The surface this nanobody covers on its target, a bacterial DUF1971 domain-containing protein, spans strands, loops and a short helix, mixing lysines with hydrophobic side chains. Every structure here, and every gain, loss or tie in binding, is computed rather than measured.

Target sequence: MRSSYKSSFLRPFAQSMERPITGFDTDSEGDPIAILTCGHAQHVRHDPPFINRPWVTSKQGREGMIGKALNCVRCDQFELPDYFVPYKRTAVFTEETVPAGLRKDHSTKTGVWGKIIVEAGKLRYRVDTLNVDTELSAETVGVVVPEVLHNVEPQGPVRFFVEFYRAPDKEA

Starting nanobody: QVQLQESGGGLVQPGGSLRLSCAASGSTSIFDFMGWYRQPPGKQREWVATIDIDGTTNYADSVKGRFAISRDNAKNTVYLQMNDLKPEDTAVYYCNAFDGDDFSWGQGTQVTVSS

Numbering is sequential along each chain, with no antibody scheme. Residues belong to the nanobody unless marked as the target's. Each variant is compared with the parent sequence, the best design so far.

D32S/F33L/F98D: keep or toss, going by predicted binding?

Result: Toss; predicted binding worsens sharply. In CDR1, D32 and F33 meet target H106, and F33 also covers target P99, G101 and L102. In CDR3, F98 rests against target F164. The variant has no reliable pose, but shrinking one ring and replacing another with a charge plausibly strips hydrophobic contact.

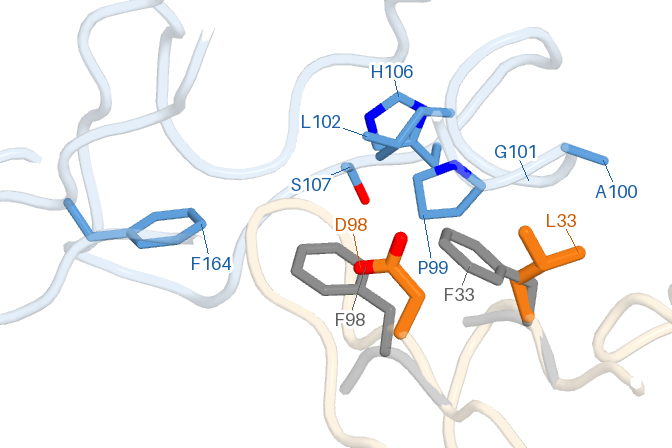
F33L and F98D on the parent's pose near target P99, H106 and F164, with old side chains gray, new ones orange and target residues blue. Each close-up shows one of several predicted models, with close polar atoms joined by dashes; only those that persist from model to model count as bonds in the text.

Does G100T cost us any predicted binding?

Result: Yes, a great deal. G100 in CDR3 hydrogen-bonds to target K109, backbone to backbone, and with threonine the nanobody cannot be placed with confidence. The loop may need glycine's flexibility or small size.

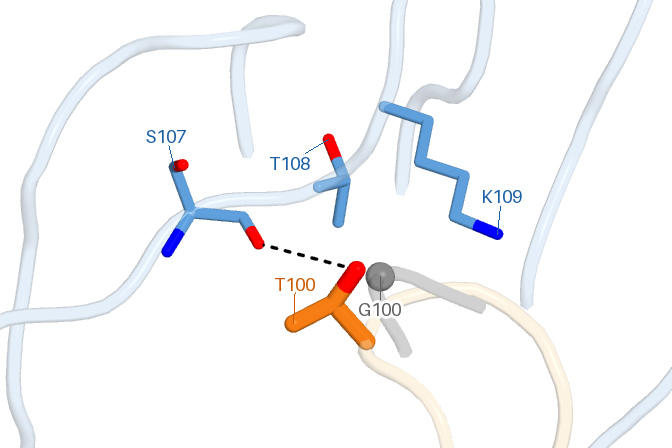
G100T beside target S107, T108 and K109.

Is F33H/T50W/D101W likely to strengthen binding?

Result: No, it probably weakens it greatly. F33 becomes more polar, and tryptophans replace both T50, which grazes target A100 and G101, and D101, which forms salt bridges with target K88 and K109. Crowding is possible, but the pose is too uncertain to tell.

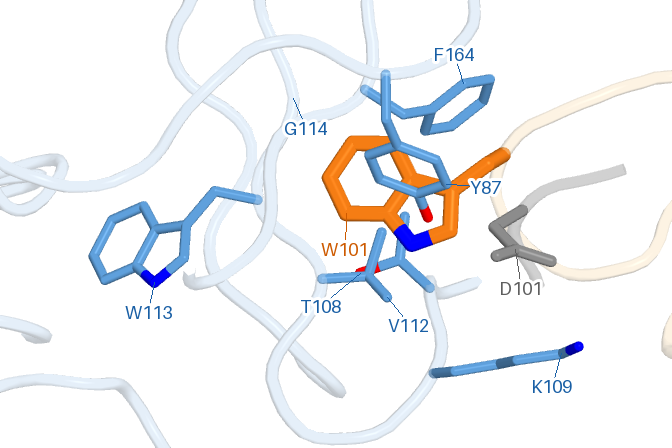
D101W on the parent's pose near target Y87, V112 and F164.

D32E/D52E/N58K: keep or toss, on modelled binding?

Result: Toss; modelled binding worsens. D32 hydrogen-bonds to the backbone of target S107. In CDR2, D52 pairs with target K104, which N58 only brushes. Longer acids might misalign these bonds, though no dependable pose emerges to show it.

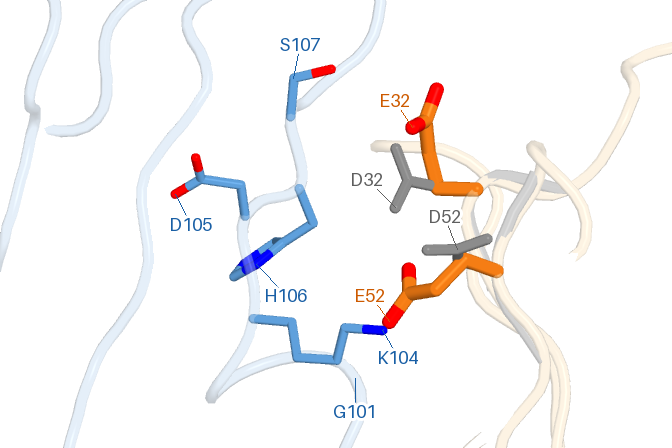
D52E and D32E on the parent's pose near target K104, H106 and S107.

Does D99Y/G100F/F103I cost us any expected binding?

Result: Yes, the expected loss is large, and the placement unclear. These CDR3 mutations remove D99's salt bridge to target K109, put a ring in place of the glycine, and shrink F103, which lies against target P99. Any of them could be responsible.

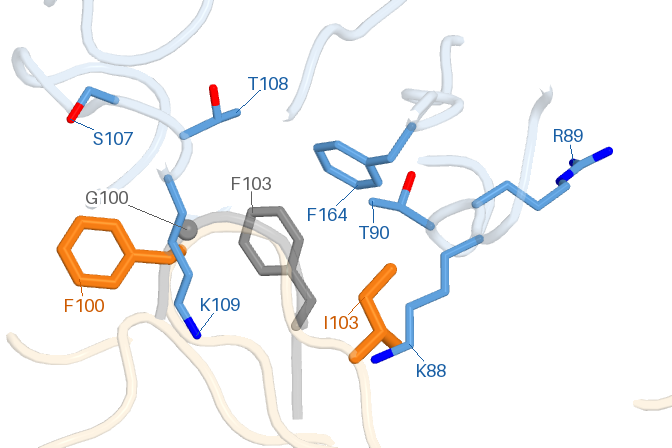
F103I and G100F near target K88, T90 and K109.

Is S29A/D32L likely to strengthen binding?

Result: No, it probably weakens it. S29 in CDR1 hardly reaches target K109, while leucine cannot supply D32's side-chain hydrogen bond to target S107. Without a trustworthy pose, the cause stays open.

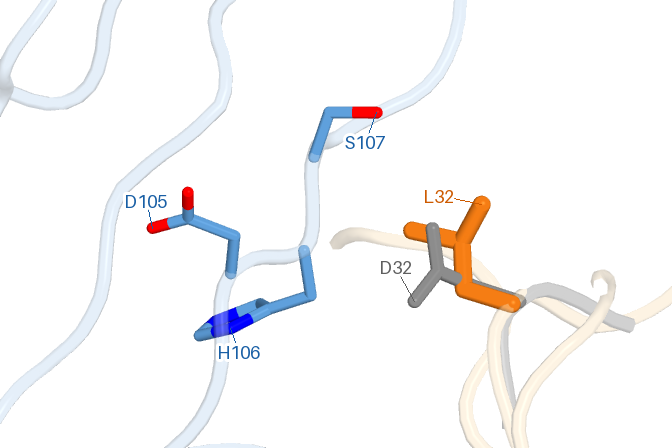
D32L on the parent's pose near target H106 and S107.

D101Y: keep or toss, for predicted binding?

Result: Toss; predicted binding worsens. D101 sits among target Y87, K88, K109 and V112. Tyrosine gives up the salt bridges and may be too bulky for this niche, though its placement is unresolved.

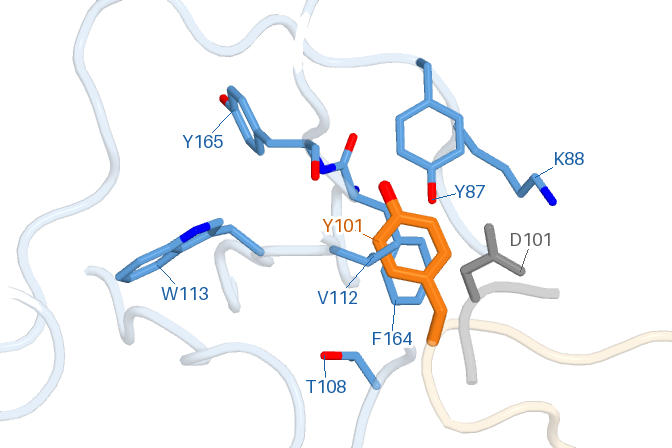
D101Y on the parent's pose near target Y87, K88 and V112.

Does T56S/T57A cost us any modelled binding?

Result: No, modelled binding improves, and this becomes the parent sequence. In CDR2, T56 only skims target K104, and T57, S56 and A57 have no lasting target contact. D101 even loses its packing against target V112, so the contacts do not explain the gain.

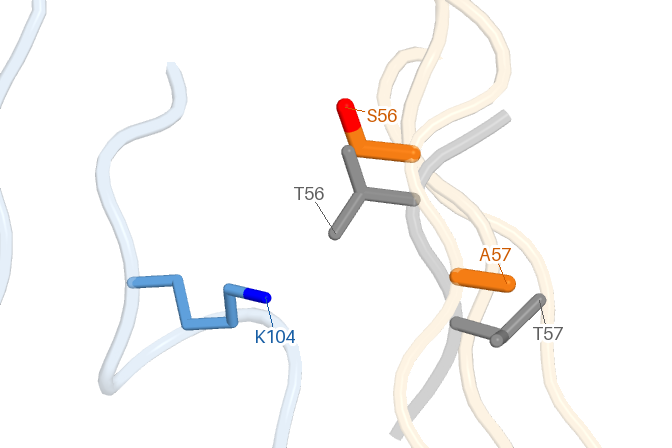
T56S and T57A near target K104.

Is F33M/D101N/F103T likely to strengthen binding?

Result: No, it probably weakens it greatly. In this parent, F33 covers target G101, L102 and H106, and F103 covers target T90, F93, P99 and L102. Both rings go, along with D101's charge. No clear pose results, perhaps because so much hydrophobic packing disappears.

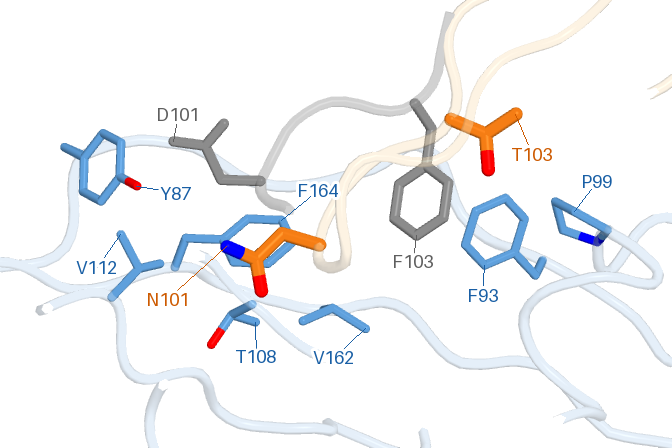
D101N and F103T on the parent's pose near target Y87, F93 and P99.

D101S: keep or toss, on expected binding?

Result: Toss; expected binding worsens. S101 makes a backbone hydrogen bond to target Y87 and touches target V112, while G100 regains its bond to target K109. However, the salt bridges to target K88 and K109 vanish, and D32 lets go of target H106 and S107. In this parent, the losses seem to outweigh the gains.

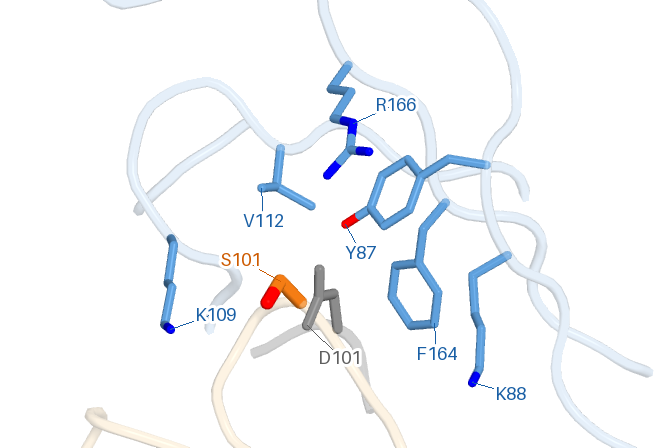
D101S among target Y87, K88, K109 and V112.

Does D99S/D102E cost us any predicted binding?

Result: Yes, predicted binding drops. Serine cannot keep D99's salt bridge to target K109, whereas D102 has only a marginal contact with target K88 here. The lost charge pair is a reasonable suspect, but the pose is doubtful.

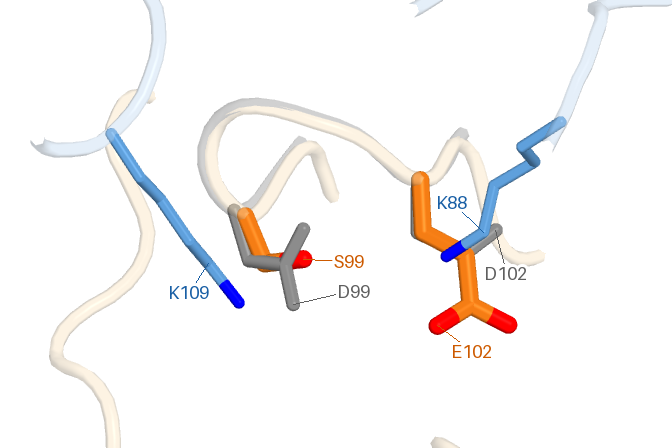
D99S and D102E near target K88 and K109.

Is D32I likely to strengthen binding?

Result: Yes, likely, and it joins the parent sequence. Isoleucine gives up the hydrogen bond to target S107 but still lies against target H106, and N58 now packs against target K104. A branched nonpolar side chain may suit the histidine ring. Leucine fared worse earlier, though alongside S29A and in a different parent.

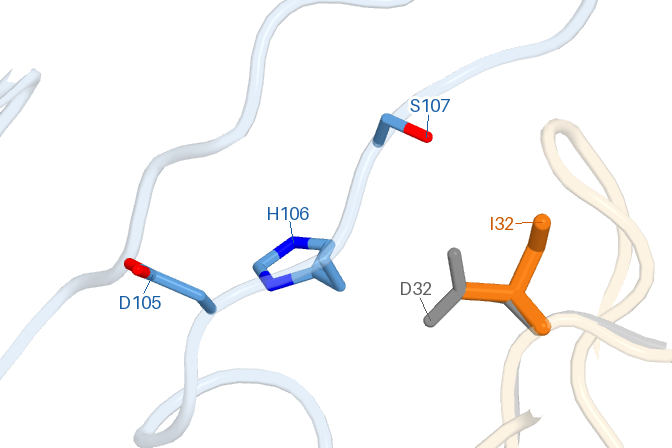
D32I beside target H106 and S107.

I32D/S56T: keep or toss, by modelled binding?

Result: Toss; modelled binding worsens. D32 recovers its hydrogen bond to target S107, and position 56 stays clear of the target with either residue. This agrees with the preceding variant: that bond seems worth less than having isoleucine here.

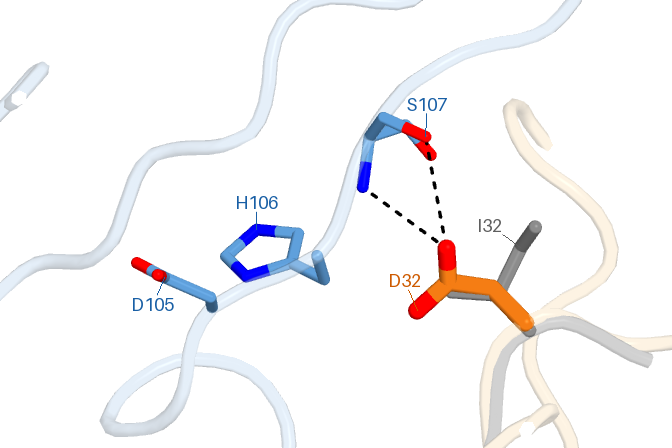
I32D beside target H106 and S107.

Does D52E/N58K/D101S cost us any expected binding?

Result: No, expected binding rises greatly, the pose shifts, and all three mutations enter the parent sequence. D52 has no stable contact in the outgoing parent, but E52 packs against target P99 and A100 and hydrogen-bonds to the backbone of target A100 and G101. Those residues are helical, and exposed backbone amides there could suit a carboxylate. Position 58 leaves target K104 to bond with the backbone of target E96. S101 trades the salt bridges for hydrogen bonds with target Y87 and K109, and touches target V112.

Elsewhere, I32 and F33 leave target H106 for target G101 and P99 respectively, and framework Y37 meets target A91. Each mutation appeared earlier in a losing variant, so the benefit probably depends on the combination or on the changed parent.

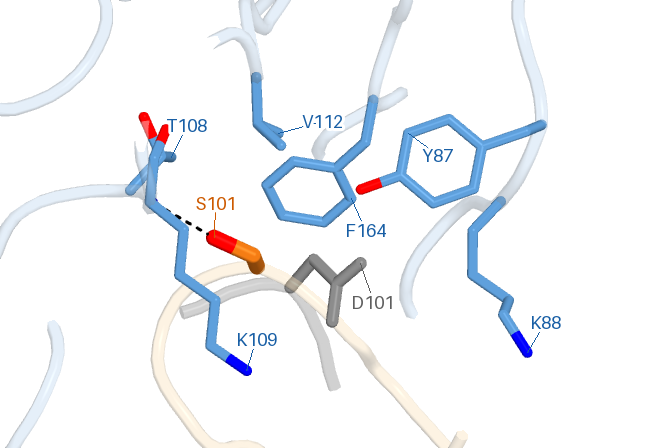
D101S among target Y87, K109 and V112.

Is I32P/E52D likely to strengthen binding?

Result: No, it probably weakens it greatly, leaving no convincing pose. Proline may distort CDR1 where I32 meets target G101, and the shorter aspartate may not reach the target backbone that E52 holds.

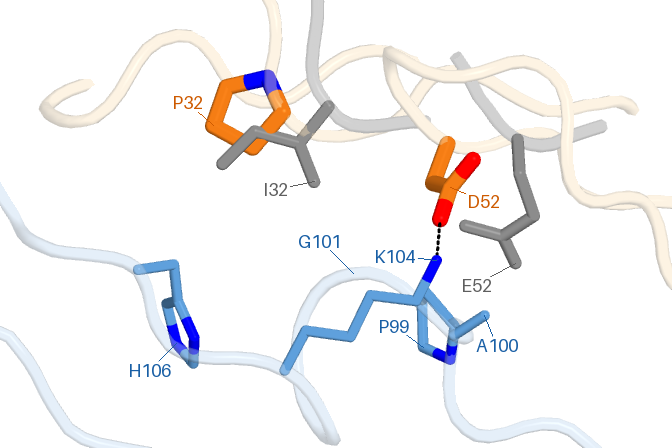
E52D and I32P near target P99, A100 and G101.

F33Y/F98M: keep or toss, given predicted binding?

Result: Toss; predicted binding worsens sharply. Y33 keeps target P99 but loses target L102, while M98 keeps target L102 but loses target F164. T50 slips off target P99, and the bonds from E52 to target G101 and from S101 to target Y87 break, although S101 gains contact with target T108. Phenylalanine seems to fit this hydrophobic patch better at one or both positions.

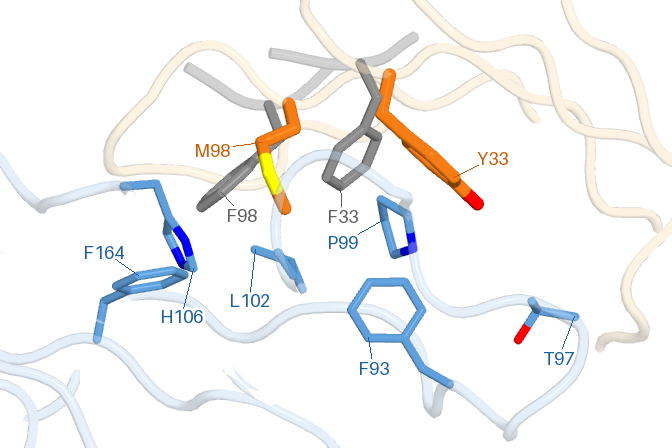
F98M and F33Y near target P99, L102 and F164.

The best design overall carries D32I/D52E/T56S/T57A/N58K/D101S. It is predicted to bind far better than the starting nanobody, with a confidently modelled interface.

Final nanobody: QVQLQESGGGLVQPGGSLRLSCAASGSTSIFIFMGWYRQPPGKQREWVATIEIDGSAKYADSVKGRFAISRDNAKNTVYLQMNDLKPEDTAVYYCNAFDGSDFSWGQGTQVTVSS

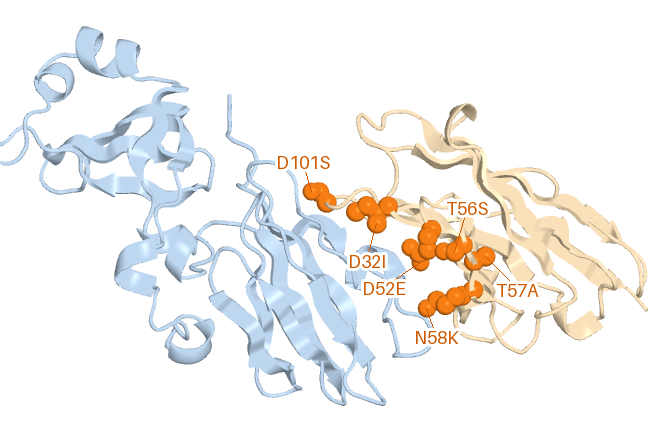
The final complex, with the target pale blue, the nanobody pale orange and side chains that differ from the start as orange spheres.

For this target, the predictions favor hydrophobic packing flanked by polar contacts. F33 and F98 cover target P99, L102 and F164, and F103 covers target T90, A91 and F93. I32 meets target G101, with framework Y37, W47 and W105 extending the contact. In CDR2, the long side chains of E52 and K58 reach the target backbone. In CDR3, acidic D99 and D102 pair with target K109 and K88, and a small, polar S101 is favored in the company of E52 and K58.

The predictions argue against replacing G100 or putting a large ring at 101. Variants that replace any of the three interface phenylalanines, remove D99's charge, or pair proline at 32 with a shorter acid at 52 also fare worse, although those mutations are only ever tried in combination.